Side-chain chemistry at an antibody interface with ATP synthase subunit delta

A surface that mixes acidic and nonpolar side chains poses a chemical problem: a binder must cover the hydrocarbon without stranding carboxylates away from water. The site considered here, on ATP synthase subunit delta from Bacillota, spreads such a mixture across helices and their connecting loops. All structures and binding outcomes described here come from computation, not from experiment.

Target sequence: MAELVGKRYGSAFFQLAKEENIVKEMYEEFKFVNDTVKNEKDLKILLESPRLNADEKKEIIENIFSGKVNAKLLGLLKLIIEKRRIKSLNDIFNEFKALVDEDNNKIKATAVTVVEMKDKELNDLKTLLEEKLNQKVELKNVIDKTLLGGVLLRIGDKVIDGSIKRRMELLREDLLKIKVI

Starting antibody Fv: VH: DVQLQESGPSLVKPSQTLSLTCSVTGDSIRLYAWSWIRKFPGNRLEYMGYVFSSRLIYYNPSLKSRISITRDTSKNQYYLDLNSVTTEDTATYYCANNNGPYWGQGTLVTVSA VL: DIVLTQSPATLSVTPGNSVSLSCRASQSISSNLHWYQQKSHESPRLLIKAASTRVSGIPSRFSGSGSGTDFTLSINSVETEDFGMYFCQQRYLNSVTFGGGTKLEIK

Numbering is sequential along each chain. Antibody residues are marked VH or VL, and unmarked residues belong to the target. Each round modifies the parent, the best design so far.

Round 1 makes VH A33L, replacing an alanine whose backbone hydrogen-bonds to N63. The substitution is predicted to be beneficial and is carried forward. Leucine rests against I64, while the backbone bond to N63 passes to VH L31. The added nonpolar contact probably outweighs the loss of VH L31 packing at L46 and of VH Y32 contacts with E59.

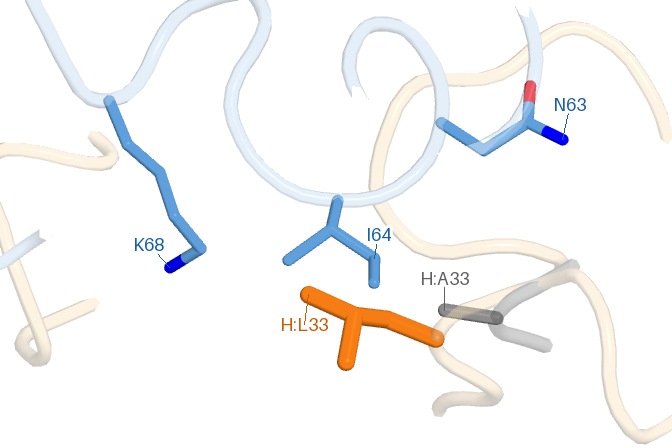
VH A33L beside target N63, I64 and K68, with the old side chain gray, the new one orange and target residues blue. These views use one predicted model apiece and draw its polar contacts as dashes; the discussion ignores those that don't recur across predictions.

Round 2 combines VH L56Y with VL Y92W. The leucine touches T36 and E40 and bonds to E40 through its backbone; the original VL tyrosine lies against E29. The pair is predicted to be deleterious. VL W92 hydrogen-bonds to E29 and reaches E28, but VH Y56 trades E40 for I64, and VH F52 leaves L43. The larger rings may disturb the fit, although their effects cannot be separated.

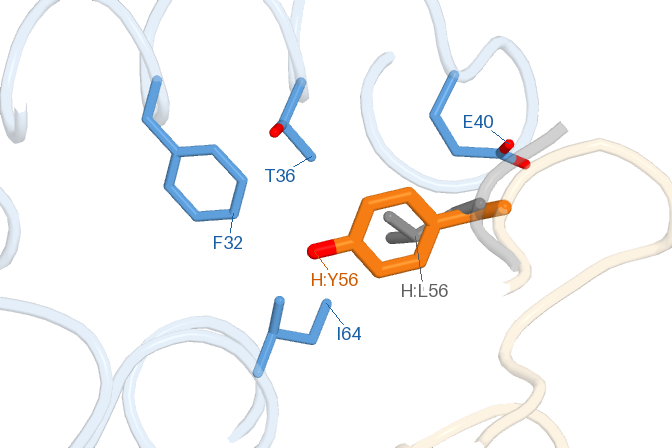
VH L56Y with target F32, T36, E40 and I64.

In round 3, VH L56H alone alters the leucine that meets T36 and E40. The prediction is deleterious. Histidine touches both residues but lacks the backbone bond to E40, suggesting that a flat, polar ring seats the loop less well.

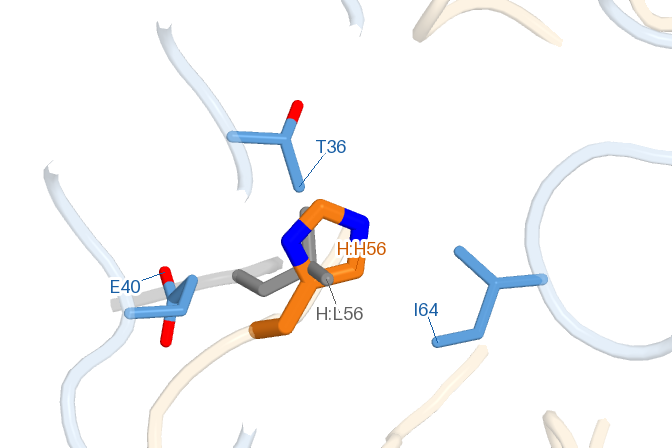
VH L56H near target T36, E40 and I64.

Round 4 exchanges the same leucine for its isomer through VH L56I. This too is predicted to be deleterious, so leucine stays. Packing on T36 and E40 survives, yet the backbone bond again disappears. Hydrophobicity is apparently insufficient, and branching nearer the main chain may constrain the loop.

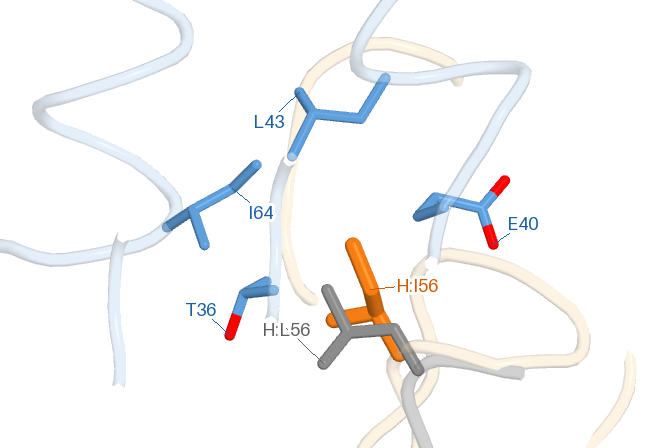
VH L56I among target T36, E40, L43 and I64.

Round 5 introduces VL Y92K where tyrosine leans on E29. The computed effect is deleterious. Lysine forms a salt bridge with E29 and VL S30 bonds to E25, but VH L56 loses its hold on E40. An ion pair must pay for shedding water, and may not compensate for the lost contacts.

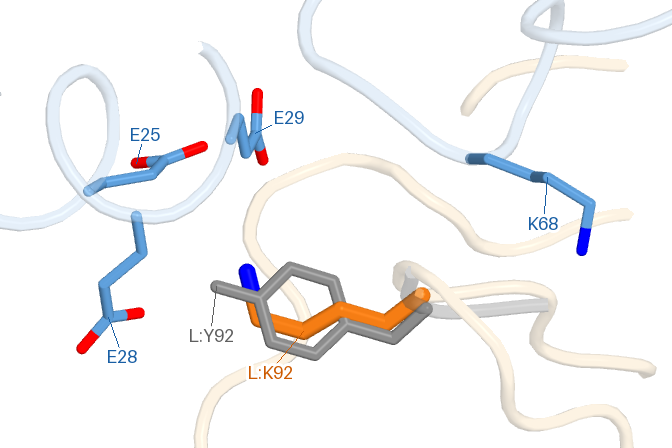
VL Y92K with target E25, E28, E29 and K68.

Round 6 pairs VH R55S, at an arginine that only grazes N39 and E40, with VL N32R, at an asparagine resting on G67 and K68. Together they are predicted to be deleterious. The serine bonds to E40, and the new arginine bridges to E25 and E29 while lying along K68, V69 and N70. Losses elsewhere may outweigh these gains: VH S53 gives up its bond to E40, and packing lapses between VH N99 and N63 and between VL Y92 and E29.

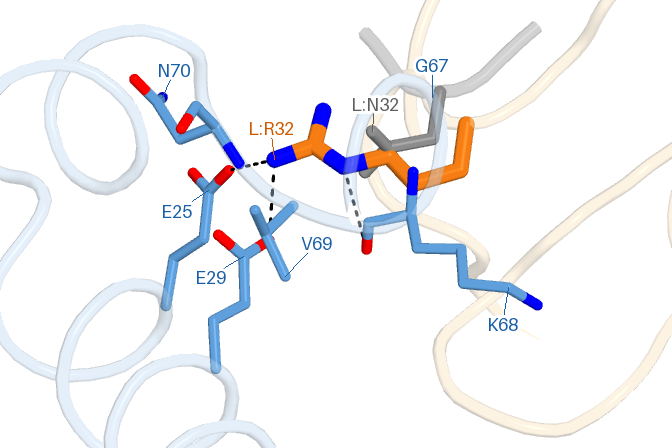
VL N32R beside target E25, E29 and the loop from G67 to N70.

Round 7 makes VH Y32L and VL N94M, at positions touching N63 and F32 respectively. The combination is predicted to be deleterious. Both replacements keep those partners, VH L31 regains L46, and VH R55 bonds to the N39 backbone. The contacts do not explain the decline.

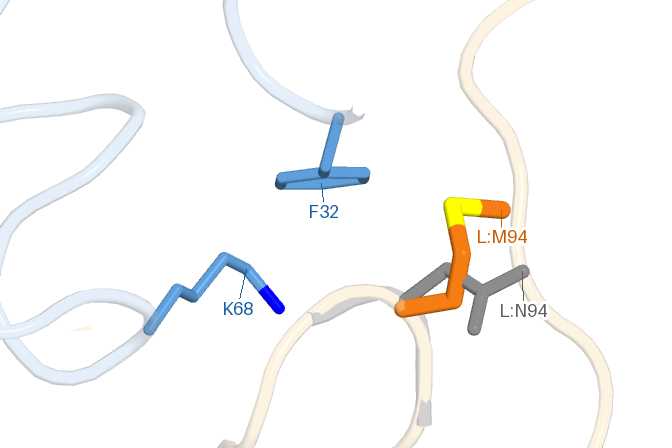
VL N94M with target F32 and K68.

In round 8, VH N99T replaces an asparagine that contacts N63 and bonds to the E62 backbone. The prediction is neutral, and the parent stands. Threonine keeps the N63 contact without the hydrogen bond, which therefore seems to contribute little.

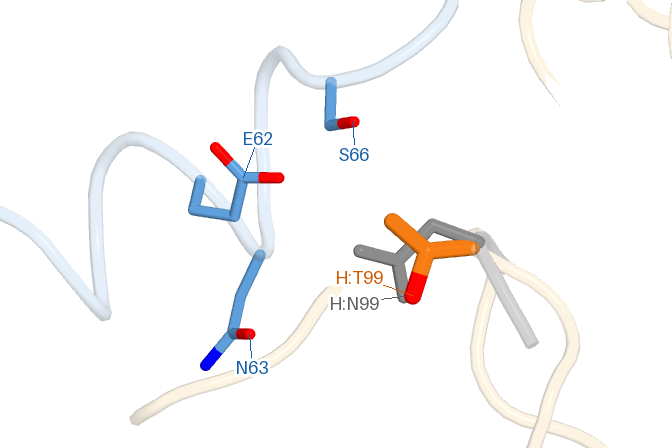
VH N99T near target E62, N63 and S66.

Round 9 tests VL H34M, where histidine sits against G67 and bonds to its backbone. The substitution is predicted to make little difference and is set aside. Methionine scarcely reaches G67 and some packing elsewhere is lost, perhaps offset by renewed contacts of VH L31 with L46 and VH Y32 with E59.

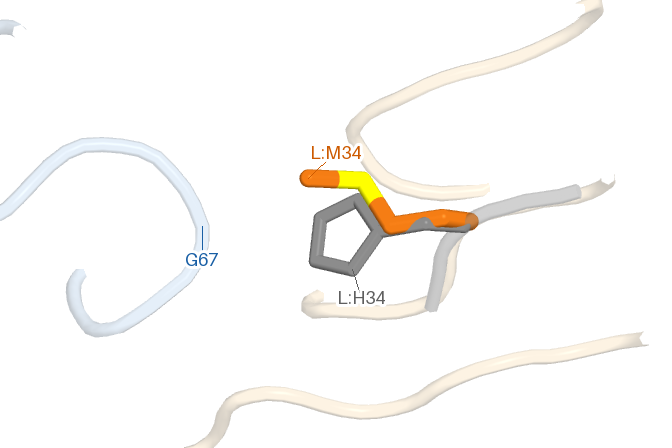
VL H34M beside target G67.

Round 10 applies VH R55S alone to the arginine skimming N39 and E40. Its predicted effect is neutral, and it is not retained. Serine again bonds to E40, possibly just replacing a bond to water. This points to VL N32R, alone or in combination, as the liability in round 6.

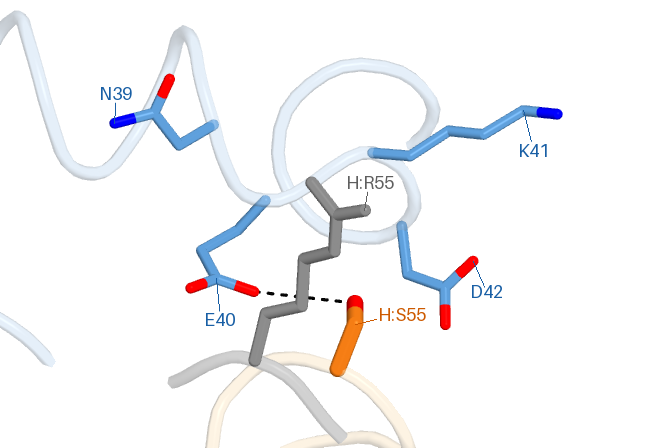
VH R55S with target N39, E40, K41 and D42.

Round 11 repeats VH R55S alongside VH R30I, at an arginine in marginal contact with L46. The pair is predicted to be neutral, leaving the parent unchanged. Serine bonds to E40 as before, while isoleucine hardly meets L46 and presumably buries little new surface.

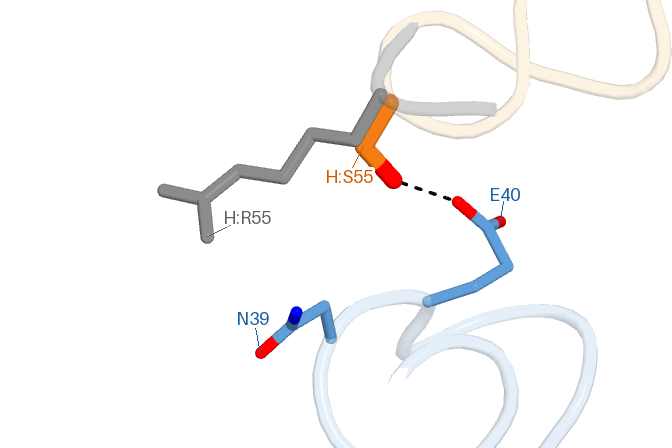
VH R55S beside target N39 and E40.

Round 12 makes VL L93M. The leucine lies against E29 and F32, and its backbone hydrogen-bonds with K68. No appreciable change is predicted, and leucine is kept. Methionine preserves these interactions, suggesting that either nonpolar chain can serve.

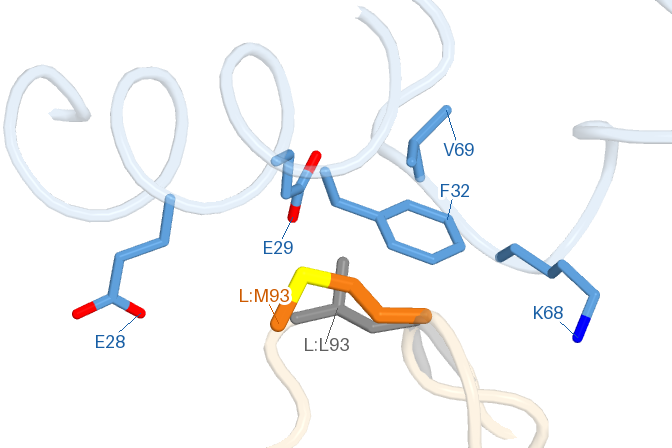
VL L93M among target E28, E29, F32, K68 and V69.

In round 13, VH L31R replaces a leucine that touches I60 and bonds through its backbone to N63. The substitution is predicted to be beneficial and enters the parent. Arginine keeps both interactions and adds a salt bridge to E56, while VH F52 and VH S53 engage D42. Its hydrocarbon stem probably does the work of leucine, so the charge pairing comes without sacrificing packing.

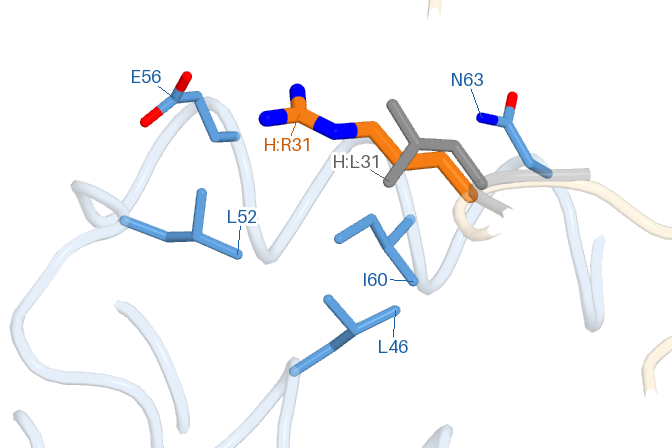
VH L31R with target L46, L52, E56, I60 and N63.

Round 14 combines VH R55E and VL R91S. In this parent, the VH arginine bonds to E40 through its backbone, and the VL arginine merely brushes S66, G67 and K68. The pair is predicted to be beneficial, and both are carried forward. Glutamate keeps the backbone bond and settles against N39 and E40. Serine bonds to the G67 backbone and, through its own backbone, to K68. VH N99 shifts from E62 and N63 to the S66 backbone, VL Y92 gains a bond to E29, and VH S53 loses its bond to E40. A smaller residue may let the target loop approach more closely, but neither substitution can be credited alone.

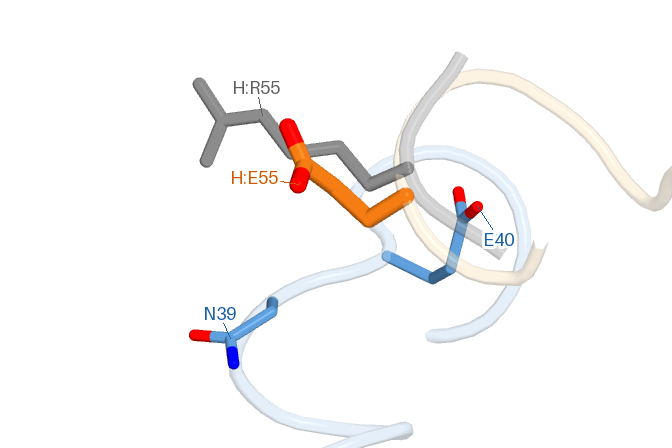
VH R55E near target N39 and E40.

Round 15 makes VL N32S and VL V96A. The asparagine contacts G67 and K68 and bonds to the V69 backbone; the valine just reaches K68. The predicted outcome is neutral, and neither is adopted. Serine bonds to the G67 backbone, while alanine has no persistent partner. New bonds from VH Y50 to K68 and VL K49 to S66 may balance the lost contacts of VH L33 with I64 and VH S53 with D42.

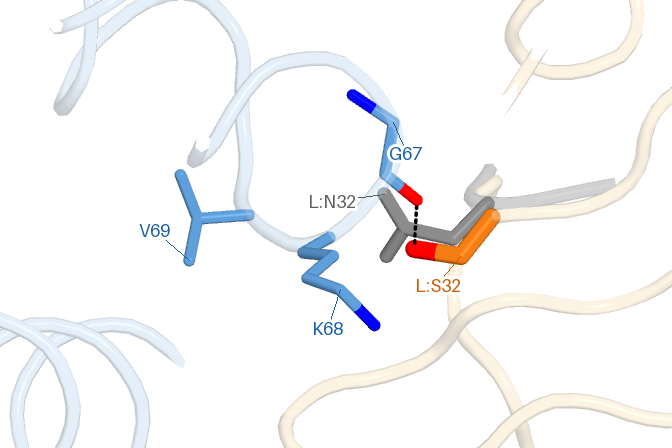
VL N32S with target G67, K68 and V69.

The best design is that of round 14, carrying VH L31R, VH A33L, VH R55E and VL R91S. It is predicted to bind far better than the starting Fv, and its interface is modelled with confidence.

Final design: VH: DVQLQESGPSLVKPSQTLSLTCSVTGDSIRRYLWSWIRKFPGNRLEYMGYVFSSELIYYNPSLKSRISITRDTSKNQYYLDLNSVTTEDTATYYCANNNGPYWGQGTLVTVSA VL: DIVLTQSPATLSVTPGNSVSLSCRASQSISSNLHWYQQKSHESPRLLIKAASTRVSGIPSRFSGSGSGTDFTLSINSVETEDFGMYFCQQSYLNSVTFGGGTKLEIK

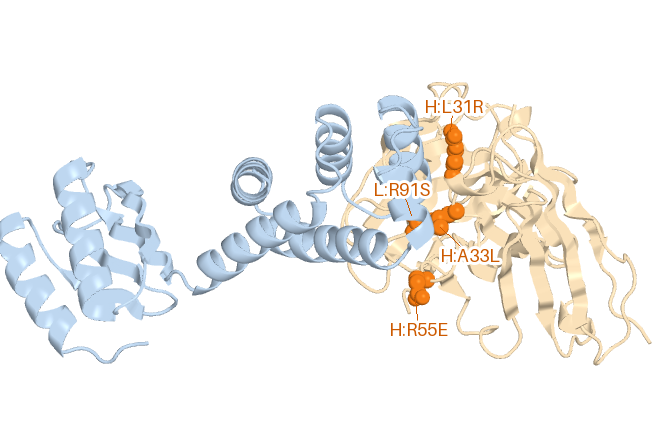
The final complex, with the target pale blue, the binder pale orange and side chains that differ from the start as orange spheres.

The predictions favor a binder that covers this target's nonpolar patches while hydrogen-bonding to its loops. Hydrophobic side chains carry the packing: VH L33 on I64, VH F52 on L43 and I64, and leucine or methionine at VL 93 on F32. Arginine suits VH 31, where it can both cover I60 and reach E56. Leucine is preferred at VH 56, with its backbone bond to E40 intact, and tyrosine at VL 92 against E29. Glutamate at VH 55 and serine at VL 91 are favored as a pair, meeting the loops at E40 and G67 respectively. The predictions discourage rings or beta-branching at VH 56, the pairing of VH Y32L with VL N94M, and positive charges that come at the expense of existing contacts, as with lysine at VL 92 and probably arginine at VL 32.